# Nanobody variants against an Immunity protein 63 domain

The nanobody covers a mostly helical face of its target, an Immunity protein 63 domain-containing protein from Enterobacterales. Aromatic and aliphatic side chains form the core of this surface, and strands and loops bearing several charged residues border it.

Target sequence: MLLNIEEIQKKIDELTLQAGLPRHSVNLCTSPIGDGTPYITFENDVYNFIHSERGYEFSRKVTGSLDELLYWIMSELAYKTAFQYELEHRVKGRDGRRIAFQKFIELMANMNLSWEPKAQHEIQKILAEAPYDDSLYI

Starting nanobody: QVQLVESGGGLVQPGGSLRLSCAASGFPFGRNYMTWVRQAPGKGPEWIAVITEDIPTIRTDSTKGRFTISRDNAKNTLYLQMTSLKPEDTALYYCAKLRPGHYGLEYRGPGTQVTVSS

Modelled complex:
Amino acid sequence: MLLNIEEIQKKIDELTLQAGLPRHSVNLCTSPIGDGTPYITFENDVYNFIHSERGYEFSRKVTGSLDELLYWIMSELAYKTAFQYELEHRVKGRDGRRIAFQKFIELMANMNLSWEPKAQHEIQKILAEAPYDDSLYI
Amino acid sequence: QVQLVESGGGLVQPGGSLRLSCAASGFPFGRNYMTWVRQAPGKGPEWIAVITEDIPTIRTDSTKGRFTISRDNAKNTLYLQMTSLKPEDTALYYCAKLRPGHYGLEYRGPGTQVTVSS
Repeated sequence: MLLNIEEIQKKIDELTLQAGLPRHSVNLCTSPIGDGTPYITFENDVYNFIHSERGYEFSRKVTGSLDELLYWIMSELAYKTAFQYELEHRVKGRDGRRIAFQKFIELMANMNLSWEPKAQHEIQKILAEAPYDDSLYI
Repeated sequence: QVQLVESGGGLVQPGGSLRLSCAASGFPFGRNYMTWVRQAPGKGPEWIAVITEDIPTIRTDSTKGRFTISRDNAKNTLYLQMTSLKPEDTALYYCAKLRPGHYGLEYRGPGTQVTVSS
């Protein structure tokens, strides 16, 4: 079955607006641009979500689920937004991940409430290995 | 002690190019995620790009296609190659070491000034 890029882009745009972000924050690509921008392909009934730069593929994630594909696409936008948000709202002497992780979860939940537990779980895994540590701030 | 020292800034004409360097010491450089951040006069900080252990990953839309983050782990050095510079790129540019999870600037350098004007 052929990839319906227009329908997926419409859903991306809807999710972007639900998060309160500018329309066209994510423009879906179906071939490599060569600058690290991810692109998608659909082959053998699975979606591939691919990052490449200068002809080198450095990441590929595979799913048969459109919901999971959209999660990956939109989590990248949420990551970028949360990182910038933390920079703008930094609290001196505190691990900035407190602000960034909270914002990331908020954005993902605003897009799709069913995504919130997945985002929380991913963050808890990071914190299990690297707990918040304010003492590293100078 | 963690130390980050930027260099390579300066005055350049619109359309020009610069390569910024960030010399790192005091931590296992190749195992840490790194970022470039800039701050224009009178504006808040803006992150530019993040690089993982070995591979560039993420950059902002405003510099995509013009700026490239890279690293040389043998020299403990982070780079930002800037091309097609515009007056709006005028800013203090600094590098920073990130906490796990790709957020949270642990340490940053003092920065290097980039000024784009005729």

All structures and outcomes here are computed predictions, and binding has not been measured. Numbering is sequential along each chain and follows no antibody scheme. Each variant is compared with the running best, initially the starting design.

## P100W

In the binder's CDR3, P100 rests against target A130, and its backbone hydrogen-bonds to target R97. Tryptophan here is predicted to weaken binding greatly. No reliable binding geometry emerges, possibly because the indole is too large for the space proline occupies.

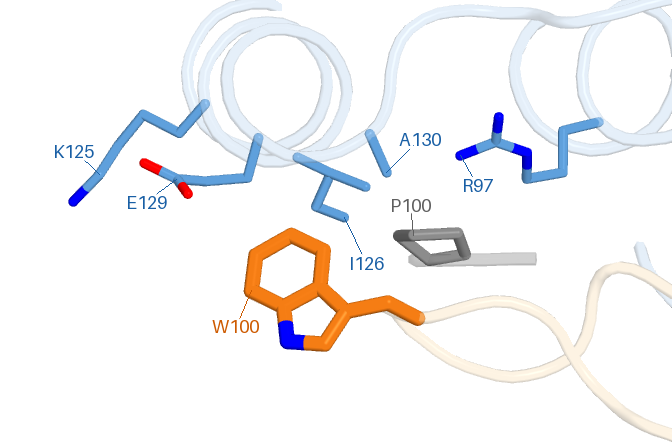
P100W, with the old side chain in gray, the new one in orange, and target residues including R97, I126 and A130 in blue. Throughout, dashed lines are the polar contacts of just the one model drawn; only those that persist from model to model count as bonds in the text.

## P56N

Binder P56, in CDR2, lies against target E53. With asparagine, the modelled interface deteriorates sharply. The binder's placement becomes uncertain; a small polar amide may give up proline's packing and supply nothing in return.

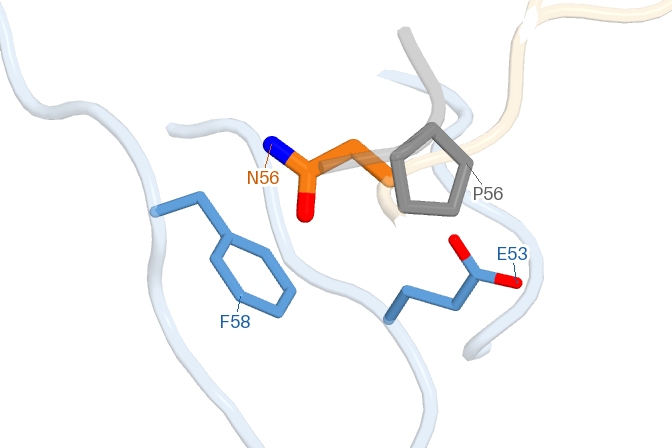
P56N beside target E53 and F58.

## R99E

R99 of CDR3 forms a salt bridge with target D95 and a hydrogen bond to the backbone of target P131. It also touches the target's L136 and like-charged R97. Reversing its charge is predicted to weaken binding severely, and no dependable complex results. Glutamate probably turns the attraction to D95 into repulsion.

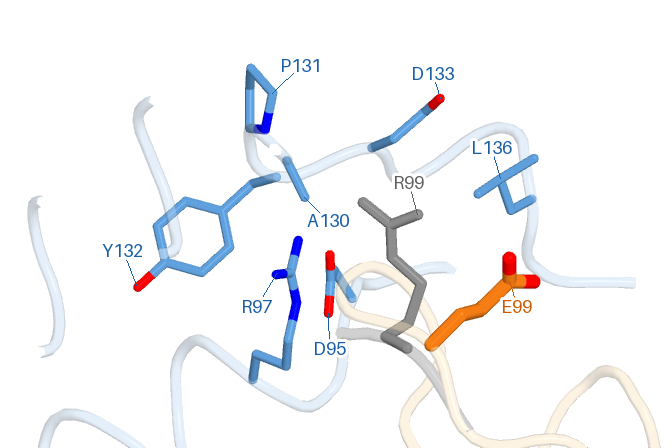
R99E, superimposed on the running best's pose, near target D95, R97 and L136.

## P100E

This change puts an acid in place of binder P100, which contacts target R97 and A130. The modelled interface deteriorates badly. Although R97 offers an opposite charge, the binder finds no convincing position. A long, flexible side chain may fit poorly where proline holds the loop compact.

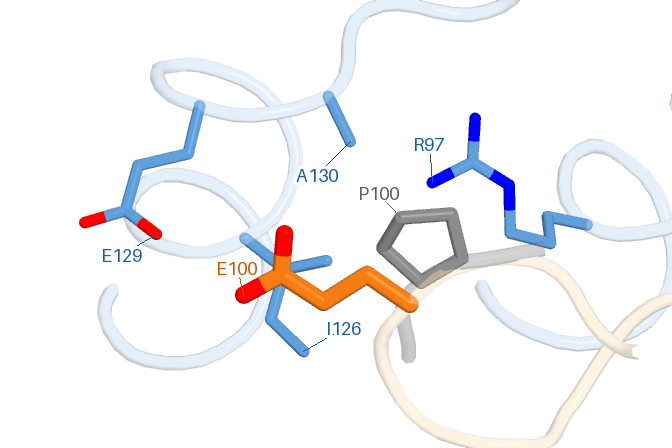
P100E with target R97, E129 and A130.

## G104R

G104 in CDR3 only grazes target E86, G96 and R97. Arginine is predicted to weaken binding by a wide margin. Its contacts cannot be assigned with confidence, but the loop may need glycine's small size or backbone freedom, and a positive charge near target R97 could add to the cost.

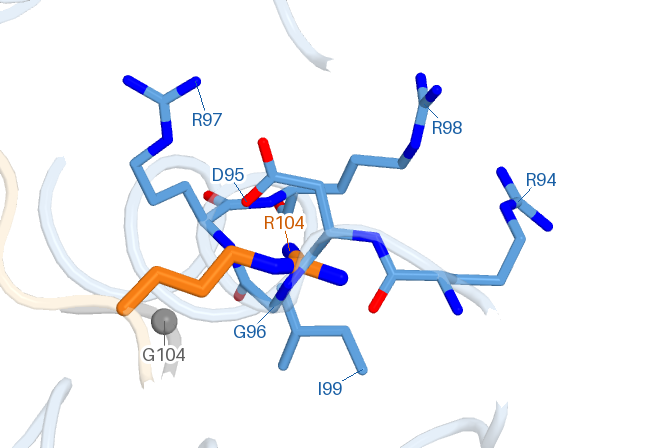
G104R, overlaid on the running best's pose, beside the target stretch from R94 to I99.

## L98Q

The binder's L98, in CDR3, leans on target F83. The modelled interface deteriorates when glutamine replaces it. Q98 merely brushes target Y79 and F83, and binder T35 loses its own contact with F83. Binder R59 gains a backbone hydrogen bond to target K80 and binder E106 meets target Y137, but these apparently do not repay the lost hydrophobic packing.

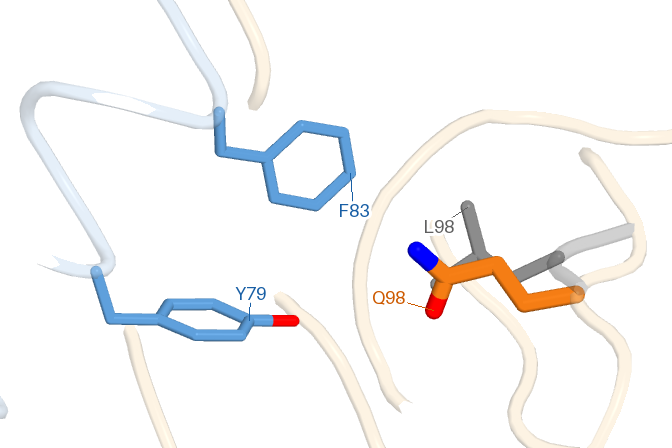
L98Q next to target Y79 and F83.

## R99H

Histidine replaces binder R99, the salt-bridge partner of target D95 and a neighbour of target R97, P131 and L136. The change is predicted to weaken binding drastically, leaving the docking unresolved. Histidine is shorter and mostly neutral, so together with R99E this suggests a need for arginine's reach and positive charge.

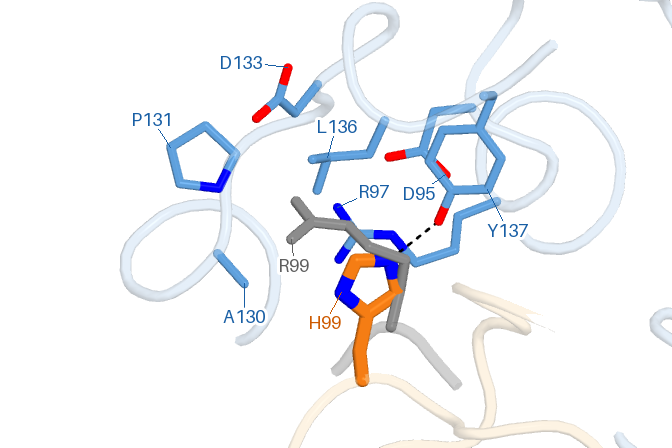
R99H among target D95, R97, P131 and L136.

## I55V

In CDR2, I55 sits against target F58. With valine, the modelled interface is essentially unchanged, and the starting design remains the running best. V55 still touches F58 and also meets the target's Y56, so isoleucine's extra carbon seems to contribute little.

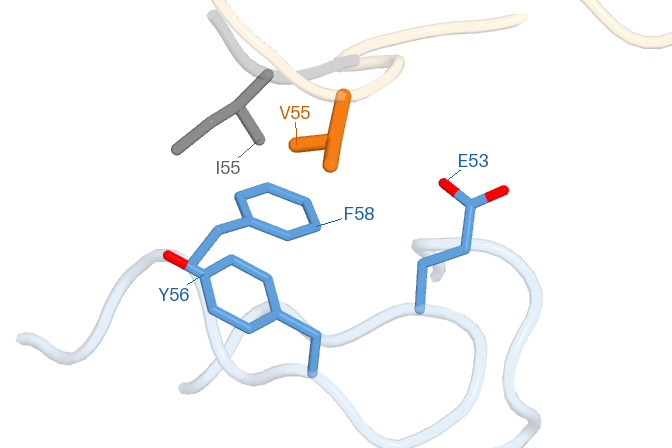
I55V with target E53, Y56 and F58.

## P100D

Aspartate takes the place of binder P100, beside target R97 and A130. This variant is predicted to weaken binding. D100 forms a salt bridge with R97, while binder P56 and H102 gain contacts with target F58 and I126, respectively. However, proline's contacts disappear, binder R99 loses its salt bridge to target D95, and binder T35 leaves target F83. The short acid costs less than glutamate or tryptophan, but all three results suggest that proline helps set the loop's shape.

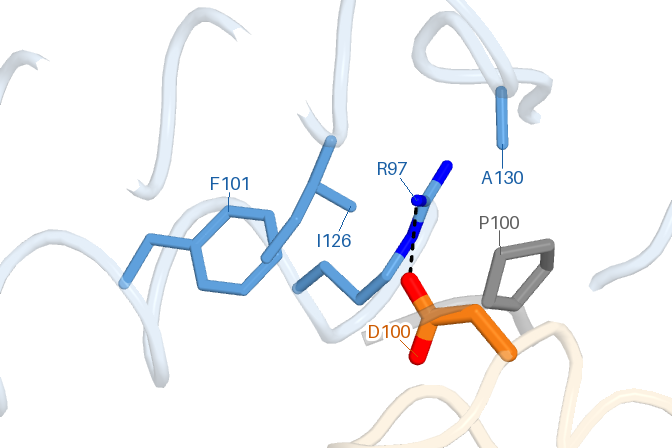
P100D near target R97, F101, I126 and A130.

## Y103E

Y103 of CDR3 nestles among target Y79, A82, F83, A100 and F101. On changing it to glutamate, the modelled interface deteriorates severely. No trustworthy arrangement of the two chains remains, most likely because burying a charge in this hydrophobic pocket is costly.

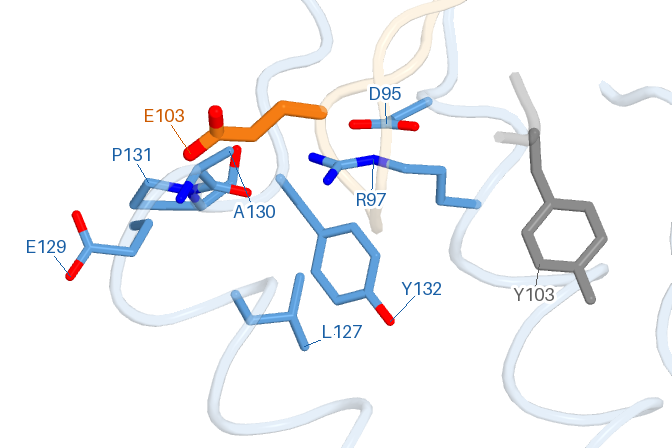
Y103E, placed onto the running best's pose, with target D95, R97, A130 and Y132.

## I58E

Binder I58, in CDR2, contacts target Y79 and K80. Glutamate is predicted to weaken binding greatly, and the complex is no longer well defined. Any attraction to K80 may be outweighed by lost nonpolar contact and by nearby target acids such as D35.

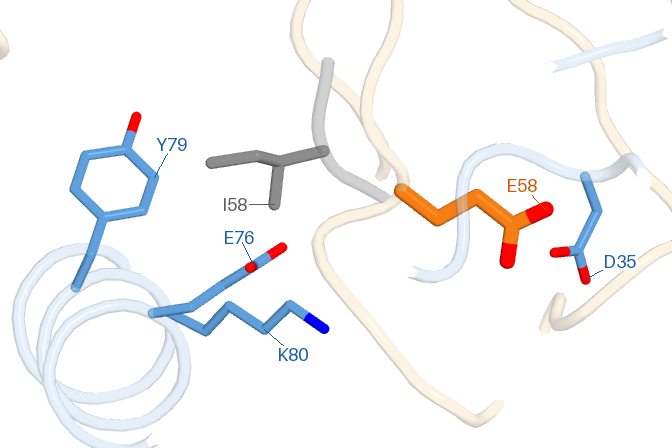
I58E, superimposed on the running best's pose, near target D35, E76, Y79 and K80.

## P56Y

Tyrosine replaces P56 of CDR2, which touches target E53. The modelled interface improves greatly, and this variant becomes the running best. The new side chain hydrogen-bonds to target H51 and lies against both H51 and target F58. Binder T57 gains a hydrogen bond to E53, and binder R59 settles against target D35.

In CDR3, R99 gains packing with target D95 and moves its charge away from target R97, giving up its bond to target P131. Given the asparagine result, the benefit probably comes from a ring that reaches the target's strands, since removing proline is not enough.

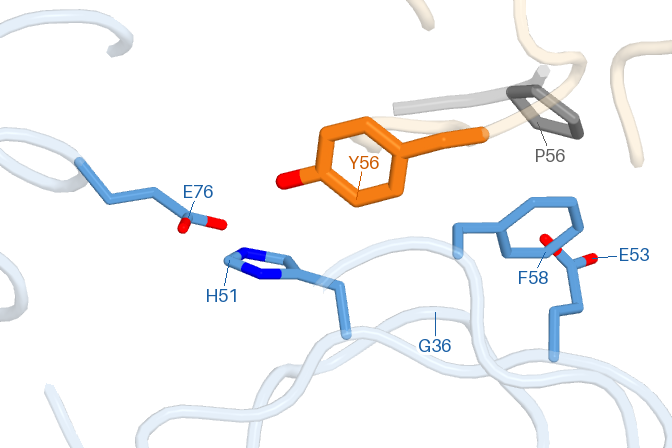
P56Y with target G36, H51, E53 and F58.

## I55G

With P56Y in place, binder I55 makes only glancing contact with target F58. Glycine here is predicted to strengthen binding, and the running best now carries both changes. The G55 backbone hydrogen-bonds to target R54, binder D54 meets F58, and binder Y56 both touches target G36 and bonds to its backbone. Binder I58 loses contact with target Y79. Since valine made little difference in the starting design, glycine's backbone freedom may be what lets CDR2 settle.

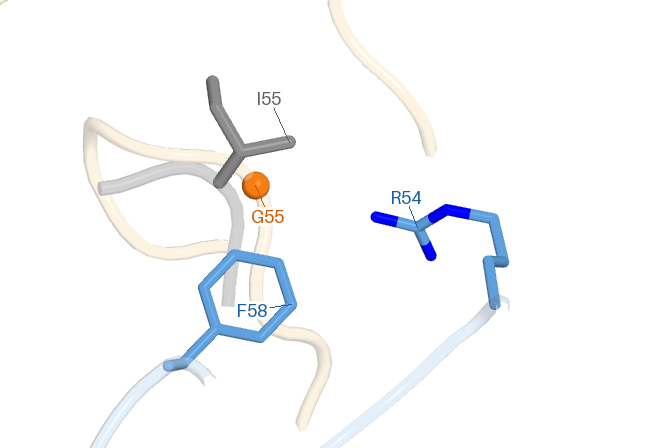
I55G beside target R54 and F58.

## Y107M

At the end of CDR3, Y107 rests on target L136. Methionine leaves predicted binding about the same and is not carried forward. M107 makes no consistent contact with the target, while binder Y103 gains a hydrogen bond to the backbone of target Y79. The L136 contact may be minor, or the new bond may offset its loss.

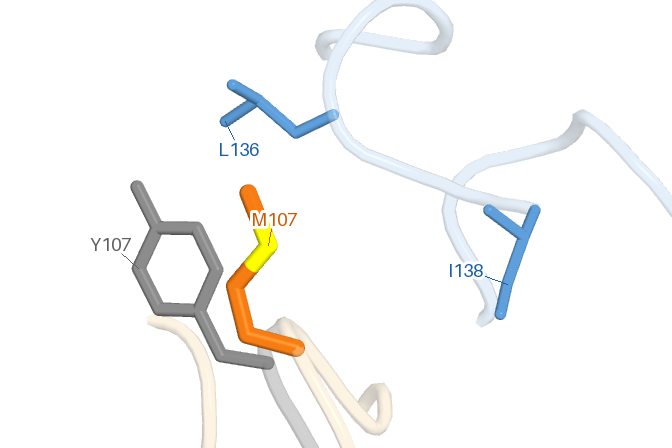
Y107M near target L136 and I138.

## Y103V

Valine replaces binder Y103 in the pocket lined by target Y79, A82, F83, A100 and F101. The modelled interface holds roughly steady, and the running best keeps tyrosine. V103 retains the contacts with F83, A100 and F101. Set beside Y103E, this suggests that hydrophobic character matters more here than an aromatic ring.

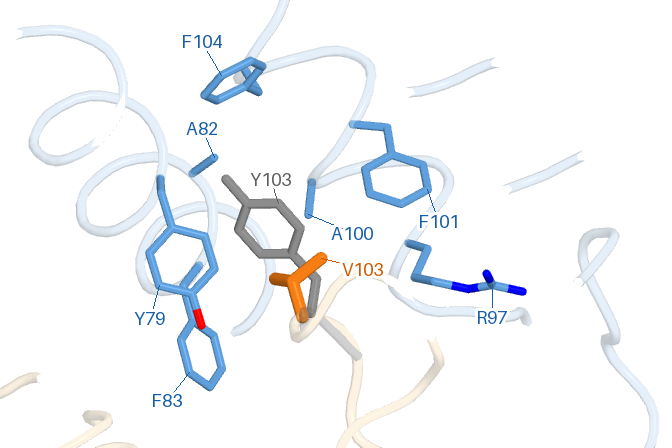
Y103V among target Y79, A82, F83, A100 and F101.

## The design carrying P56Y and I55G

The best design overall combines P56Y and I55G. Its interface is confidently predicted, and the pair is expected to strengthen binding greatly relative to the start.

Final nanobody: QVQLVESGGGLVQPGGSLRLSCAASGFPFGRNYMTWVRQAPGKGPEWIAVITEDGYTIRTDSTKGRFTISRDNAKNTLYLQMTSLKPEDTALYYCAKLRPGHYGLEYRGPGTQVTVSS

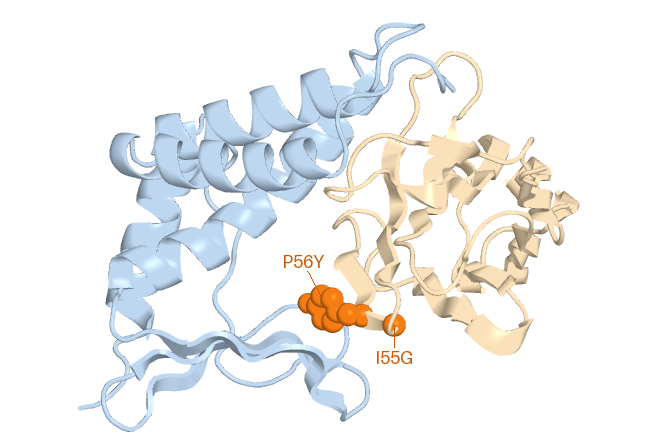
The whole final complex, with the target in pale blue, the binder in pale orange and the changed positions, 55 and 56, as orange spheres.

## What this target wants from a binder

The predictions favor hydrophobic cover around target F83, supplied by binder T35, W47, V50, L98, Y103 and L105. Only 98 and 103 are varied here: leucine does better than glutamine at 98, and either tyrosine or valine serves at 103. Elsewhere in CDR3, they favor arginine at 99 to pair with target D95, proline at 100 and glycine at 104, while 107 tolerates methionine.

In CDR2, the preferred combination is tyrosine at 56 against target H51 and F58, glycine at 55 beside target R54, and nonpolar isoleucine at 58.

The models argue against acids at binder positions 58, 99, 100 and 103, even where a basic target residue is close. They also disfavor asparagine at 56, histidine at 99, and bulky replacements at 100 and 104.